Engineer: The site on this DUF1439 domain-containing protein from Burkholderiales mixes greasy strand and helix surfaces with charged side chains. How does a minibinder cover the first while accommodating the second?

The target is: MRMWLAMVALGLLLGCSPEYNWRQMDVAGGMVQALFPDRPDVVRRTLKFAGQDVDFTMTAATVNGAVFAVGYAKLPEALVRDKAGRVRMGQTVVASFYQNLGIDVPDQLPAFGRPFDITGRPDGKKTMRLRAVTWVLPHALVEGIVTARADEFPESQANEFLQGLKAGDQ

The 63-residue starting binder is: MDLVLQGILFFKKNGKRKIDFILKDKKTGKWYVEDLEGNRKEITEEQVKELLSKHSFVTPSLD

Predicted structure:
């Protein structure tokens, strides 16, 4: 009896991690399940790719100077029918991560579905690190991204965030 | 004007969460930053590089 009171008292301390407030979220209308380290913001914008309008949603939380983001692009029917076009779009997304970090795009890009890291200096001075994963699905392109200063990169939280992403049943 | 999204910035200003877009005009090559309210300001390429050193990105158009 008295031992469970001590366990209950210890349990009341579970809310003492103010930097990270992990939240399970359904993103992009439930098409992606994500575990965010804090309450995210949602941004929507129409993009162009290969002459097609693509609905894009970015859901992101910022904690301790690190951005944890999920990008979701709903594919128009023309791209749903065009596997080579979807692959090319995914390759363009991955290439853009290198470009945004001020690094030449490598001849061989990281594989879809596997996390990868890039370190670069967009302004030639501050070193930034990006960890990302990209999925090319029949009806959507999904990206998970963590970006921070390299000397402050949240290794365990980035792994937890990216490993917790569930993009499609395939 | 033919604006292409080059990046989305997530940051804090005065304790408030802020989101800005980095845009490039394909016709003129000029760069802009735009907030969620649509307020747009022309910026230099060097300012773009500085802003991208803070936080991250979105897929550019292939065109």
């Amino acid at each position: 009896m008295r031992m469970w009171l001590a366990m209950v008292a210890l349990g009341l301390l579970l809310g003492c991690s103010p930097e990270y407030n992990w939240r399970q979220m359904d993103v992009a209308g439930g098409m992606v399940q994500a575990l965010f380290p804090d309450r995210p913001d949602v941004v929507r914008r129409t993009l162009k790719f290969a002459g097609q309008d693509v609905d894009f949603t970015m859901t992101a939380a910022t904690v301790n100077g690190a951005v944890f983001a999920v990008g979701y692009a709903k594919l128009p029917e023309a791209l749903v029918r065009d596997k080579a076009g979807r692959v090319r779009m995914g390759q363009t997304v991955v290439a853009s991560f290198y470009q945004n970090l001020g690094i030449d795009v490598p001849d061989q890009l990281p594989a879809f579905g596997r996390p990868f890291d890039i370190t670069g200096r967009p302004d030639g001075k501050k070193t930034m690190r990006l960890r990302a994963v990209t999925w090319v699905l029949p009806h959507a392109l999904v990206e998970g991204i963590v970006t921070a200063r390299a000397d402050e990169f949240p290794e365990s939280q980035a792994n937890e965030f990216l490993q917790g992403l569930k993009a499609g049943d395939q | 004007m033919d604006l292409v999204l080059q990046g989305i910035l997530f940051f804090k200003k005065n304790g408030k969460r802020k989101i800005d877009f980095i845009l490039k005009d394909k016709k003129t090559g000029k760069w802009y930053v735009e907030d969620l309210e649509g307020n747009r300001k022309e910026i230099t390429e060097e300012q773009v590089k500085e802003l991208l050193s803070k936080h991250s990105f979105v897929t550019p158009s292939l065109d």

Analyst: We can compare changes to the binder, each made on the best design so far. Every structure and outcome here is computed, not measured.

Engineer: Take V58T/L62K. Binder V58 grazes target M58, S96 and N100, and L62 rests on target F49. What is the expected effect on binding?

Analyst: It is expected to diminish greatly. No reliable pose emerges, so the new contacts are unknown. Losing hydrophobic character at both positions may be responsible.

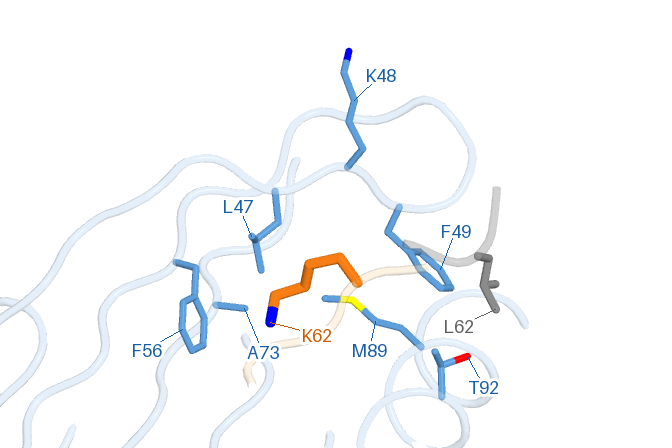
L62K, overlaid on the earlier pose near target L47, F49 and M89, with the old side chain gray, the new orange and target residues blue. Dashes in these pictures mark polar contacts in a single prediction; only those that persist from model to model count as bonds in the text.

Engineer: In Q6H/K16E/L36R, Q6 brushes target N100, K16 has no stable partner, and L36 brushes target V43. Is weaker binding predicted?

Analyst: No, better binding is predicted. The pose shifts, H6 packs and hydrogen-bonds with target N100, and R36 bonds to the target's V42 backbone. These polar anchors may help, though their shares are unclear. All three changes carry forward.

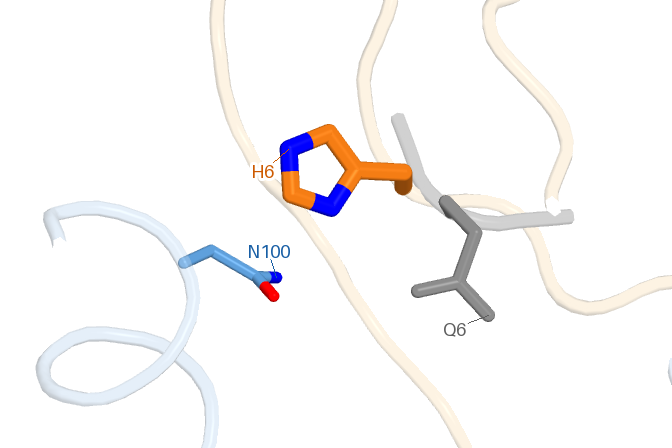
Q6H beside target N100.

Engineer: What does L23T/F57I/P60A do? L23 lies against target R45, F57 against target P122, M128 and T147, and P60 against target F56 and M58.

Analyst: Nothing notable; predicted binding holds steady. The pose moves, T23 loses contact, I57 meets target N100, and binder A60 skims target L47 and V93. Contacts gained elsewhere may compensate. The changes are dropped.

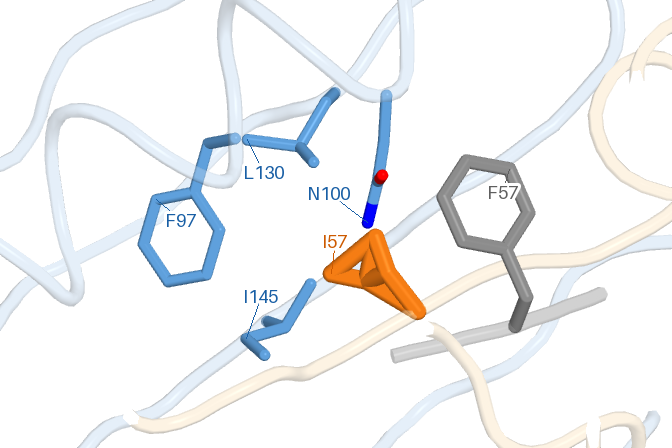
F57I near target F97, N100, L130 and I145, with the old binder overlaid on the new pose.

Engineer: G7 has no lasting target contact. In what direction, if any, would G7Y move predicted binding?

Analyst: Sharply upward, by prediction. Y7 packs against target N100 and hydrogen-bonds to its backbone, while H6 gains a backbone bond there. The ring probably supplies surface that glycine cannot, and may steady the binder's first strand. Y7 is kept.

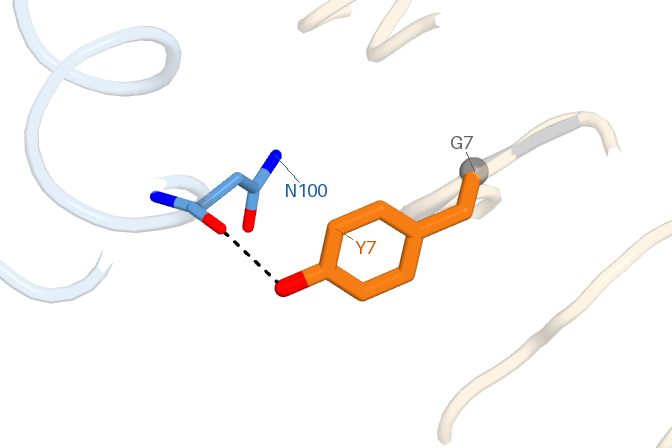
G7Y beside target N100.

Engineer: Would K49W/V58S/T59W be expected to bind any differently? K49 touches target D123, V58 now touches target M58 and V67, and T59 contacts target F97 and hydrogen-bonds to N100.

Analyst: Yes, far more weakly in the model. W49 adds target P122 and W59 adds target L101, L130 and T147, but the threonine's hydrogen bond goes and S58 loses target M58. Added bulk seemingly cannot replace a good fit.

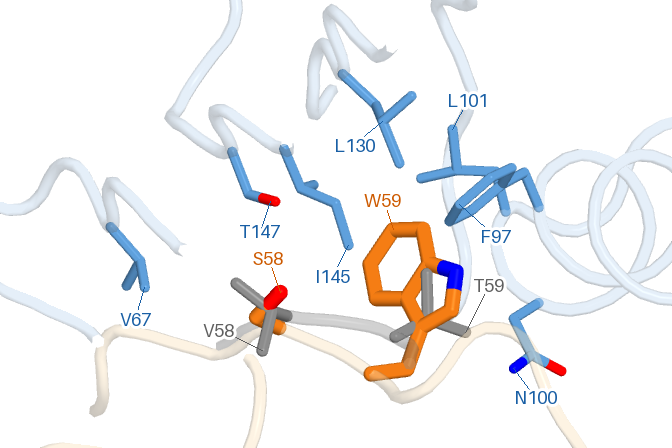
T59W and V58S among target V67, F97, N100 and L101.

Engineer: Should I expect R17T/F57M to boost binding? R17 forms a salt bridge with target D41 and bonds to the R39 backbone, while F57 contacts target L101, P122, M128 and T147.

Analyst: No, expect a decline. T17 hardly reaches target D41, and M57 retains only target P122 and T147. Since isoleucine at 57 appeared tolerable, the lost arginine is a plausible cause, but it is not isolated.

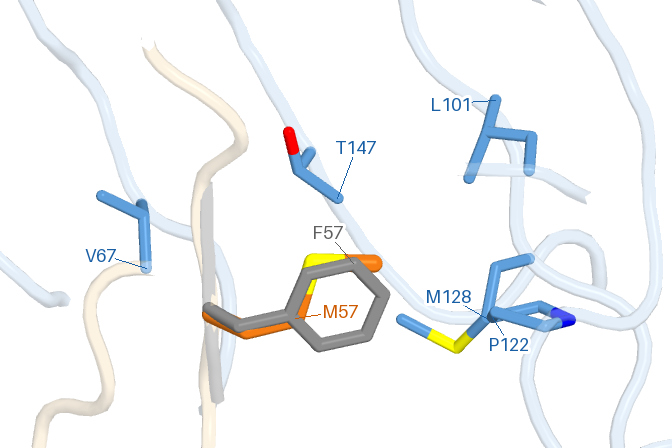
F57M near target L101, P122, M128 and T147.

Engineer: For L5F/F10I, L5 sits on target L47, and F10 on target A60 and V67. What effect is expected?

Analyst: Diminished binding is expected. F5 adds target R45, while I10 keeps only V67. The contacts do not clearly explain the decline.

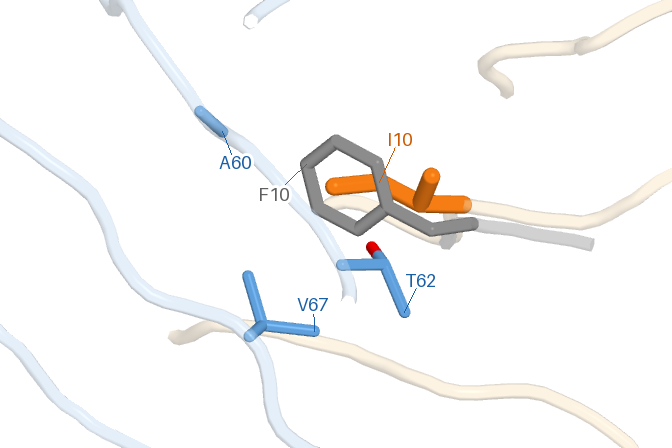
F10I beside target A60, T62 and V67.

Engineer: With Y7W/V58K, we replace the tyrosine on target N100 and the valine on target M58 and V67. Is weaker binding expected?

Analyst: Yes, much weaker binding is predicted. W7 only grazes target N100, K58 turns to hydrogen-bond with it, and H6 loses its backbone bond. Lysine abandons a greasy patch and tryptophan may fit poorly; either could be costly.

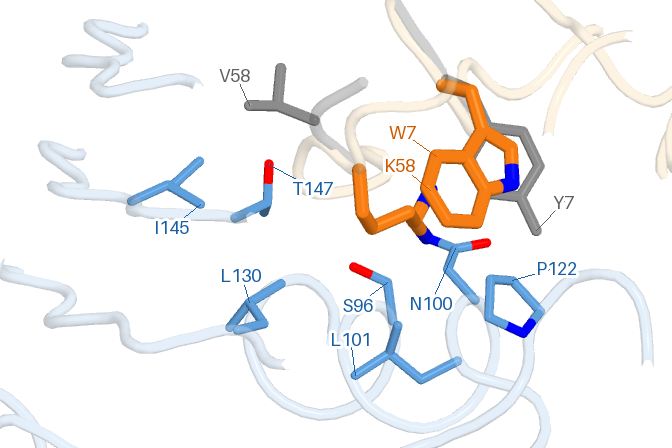
V58K and Y7W near target S96, N100 and L101.

Engineer: What does F10L/L23V do to modelled binding? F10 covers target A60 and V67, and L23 now only skims target R45.

Analyst: Nothing notable is predicted. V23 stays marginal, and L10 touches only target V67. Isoleucine lost the same A60 contact, so that loss alone probably does not explain the L5F/F10I result.

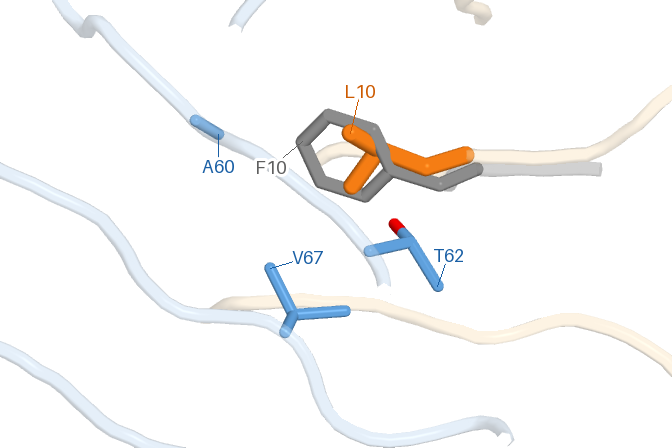
F10L beside target A60, T62 and V67.

Engineer: Which way would F10Y/F21R/L23I move computed binding? F10 and L23 start as before, and F21 lies across target V43 and R45.

Analyst: Steeply downward, the model suggests. R21 puts positive charge beside target R45, Y10 and I23 lack stable contacts, and H6 and Y7 lose their hydrogen bonds to target N100. Repulsion may unsettle the interface, though the changes come together.

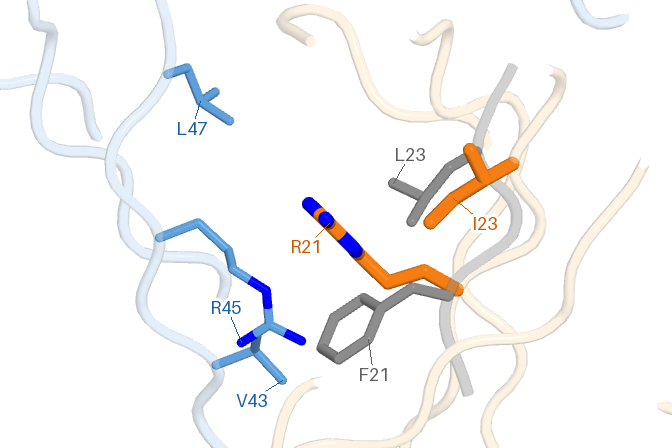
F21R and L23I near target V43, R45 and L47.

Engineer: I19 contacts target D41 and V43, and R36 bonds to the target's V42 backbone. Would I19V/R36K be expected to bind differently?

Analyst: No, essentially no differently in the prediction. V19 keeps target V43, while K36 has no settled partner. The arginine's bond therefore seems dispensable.

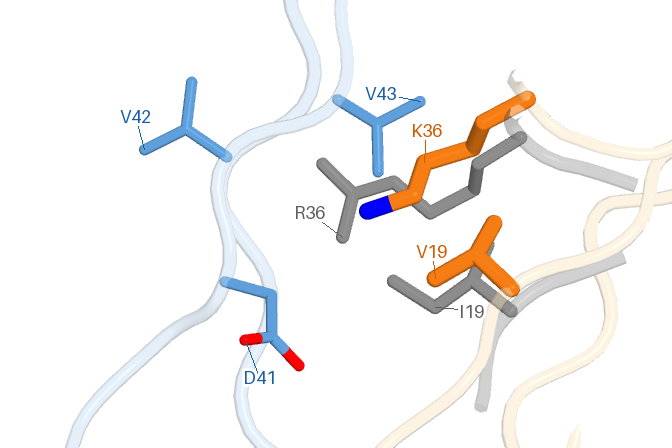
I19V and R36K near target D41, V42 and V43.

Engineer: Should I expect a boost from P60A/D63N? P60 rests on target F56 and M58, and D63 lightly touches target K48, F49, T92 and S96.

Analyst: No, expect no change. Binder A60 retains target F56, and N63 remains peripheral. Proline's ring appears unnecessary here.

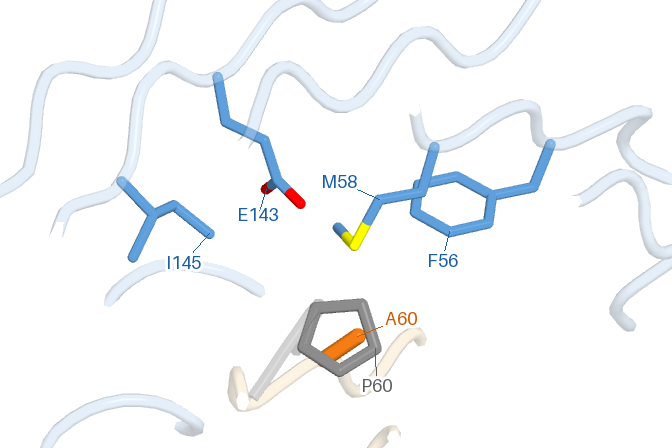
P60A beside target F56 and M58.

Engineer: What is the expected effect of F10Y/P60I? Again, F10 covers target A60 and V67, and P60 meets target F56 and M58.

Analyst: It is expected to enhance binding. Y10 keeps phenylalanine's partners, while I60 extends to the target's helical V93 and F97. Binder L62 contacts target F49, and D63 pairs backbones with target K48. Fuller hydrophobic packing is a likely reason, although neither change is tested alone. Both carry forward.

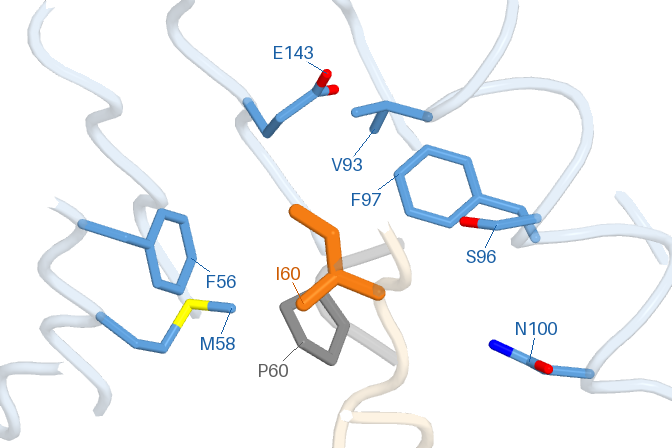
P60I among target F56, M58, V93 and F97.

Engineer: Is H6S/F57I predicted to bind less well? H6 packs on target N100 with side-chain and backbone hydrogen bonds, and F57 contacts target L101, P122, M128 and T147.

Analyst: No, comparable binding is predicted. S6 keeps just the backbone bond, and I57 makes only glancing contacts. Neither ring seems essential.

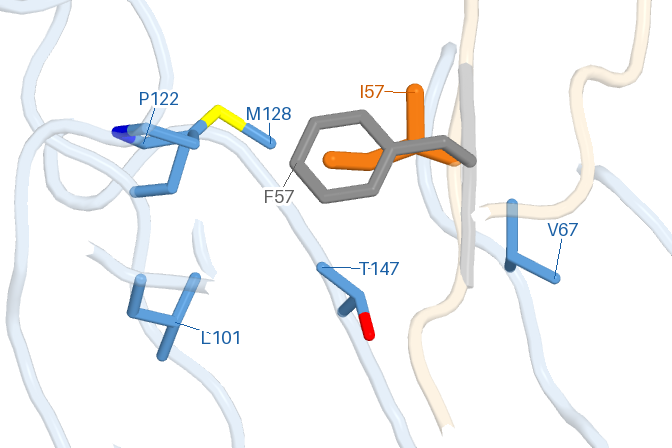
F57I near target V67, P122, M128 and T147.

Engineer: D63 pairs its backbone with that of target K48. What does D63N alone do?

Analyst: Computed binding holds steady. N63 preserves the pairing, which presumably needs no side-chain charge.

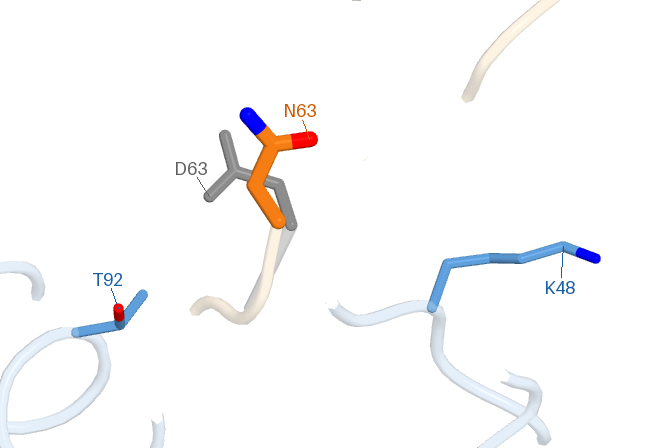
D63N near target K48 and T92.

Engineer: L52 leans on target P122 and makes a backbone hydrogen bond to K126. Where would L52D move modelled binding?

Analyst: Far downward, by prediction. D52 keeps the hydrogen bond but loses target P122, and distant contacts made by binder Y7, L62 and D63 disappear too. A carboxylate is poorly suited to proline's nonpolar ring and may also repel nearby target D123.

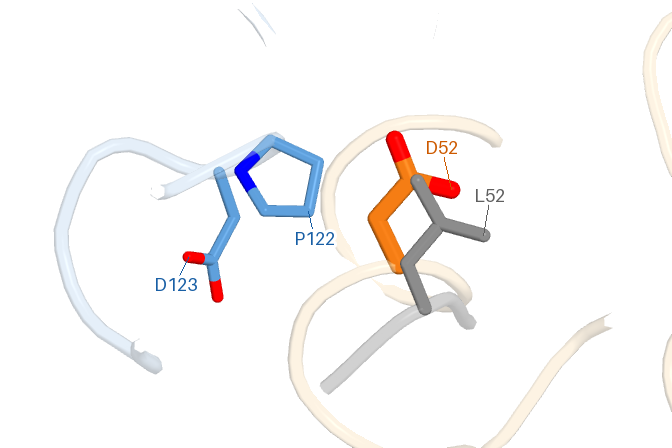
L52D beside target P122 and D123.

Engineer: Y7 packs against target N100 and bonds to its backbone. Would Y7F be expected to bind any differently?

Analyst: No, essentially no differently in the model. F7 keeps the packing without the hydrogen bond, suggesting that the ring, more than the hydroxyl, accounts for the benefit of G7Y. Tyrosine stays.

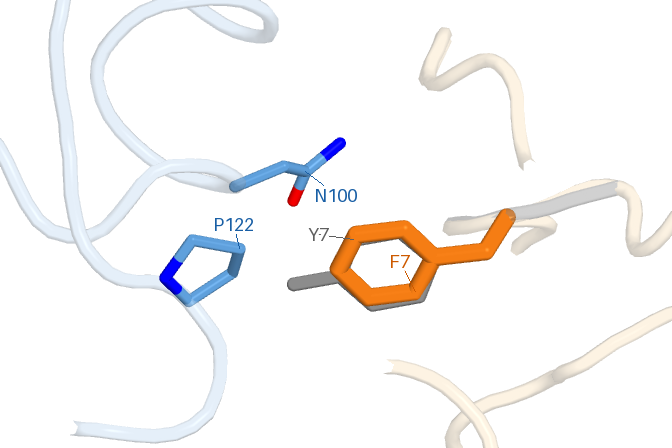
Y7F near target N100 and P122.

Engineer: Which design comes out best overall?

Analyst: The one carrying Q6H/G7Y/F10Y/K16E/L36R/P60I, with a confidently modelled interface and far better predicted binding than the start.

Its sequence is: MDLVLHYILYFKKNGERKIDFILKDKKTGKWYVEDREGNRKEITEEQVKELLSKHSFVTISLD

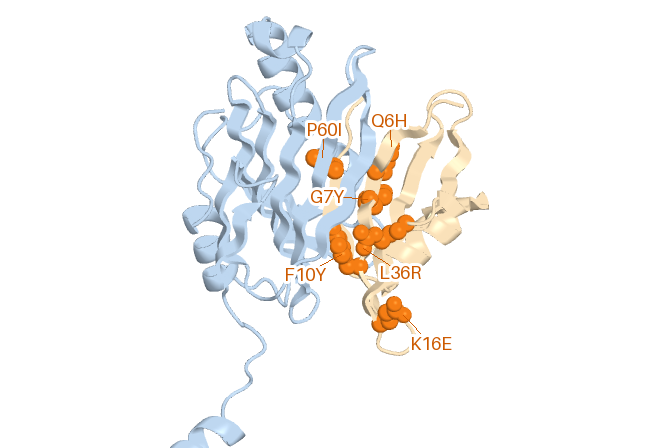
The final complex, with the target pale blue, the binder pale orange and side chains that differ from the start as orange spheres.

Engineer: So what does this target want from a binder?

Analyst: The predictions favor tyrosine or phenylalanine at binder position 7 against target N100, and leucine over aspartate at 52 against target P122. Those have the clearest support, from single changes.

Combined changes point to a hydrophobic stretch with V58, I60 and L62 covering target M58, F56, F97 and F49, and T59 bonding to target N100. They also favor keeping R17 opposite target D41, and F21 across target V43 and R45. Positions 6, 10, 19, 23, 36, 57 and 63 accept at least some substitutions.

Avoid aspartate at 52. Be wary of arginine at 21, polar residues at 58, lysine at 62 and tryptophan at 7 or 59, since each appears only alongside other changes, in designs predicted to be much worse.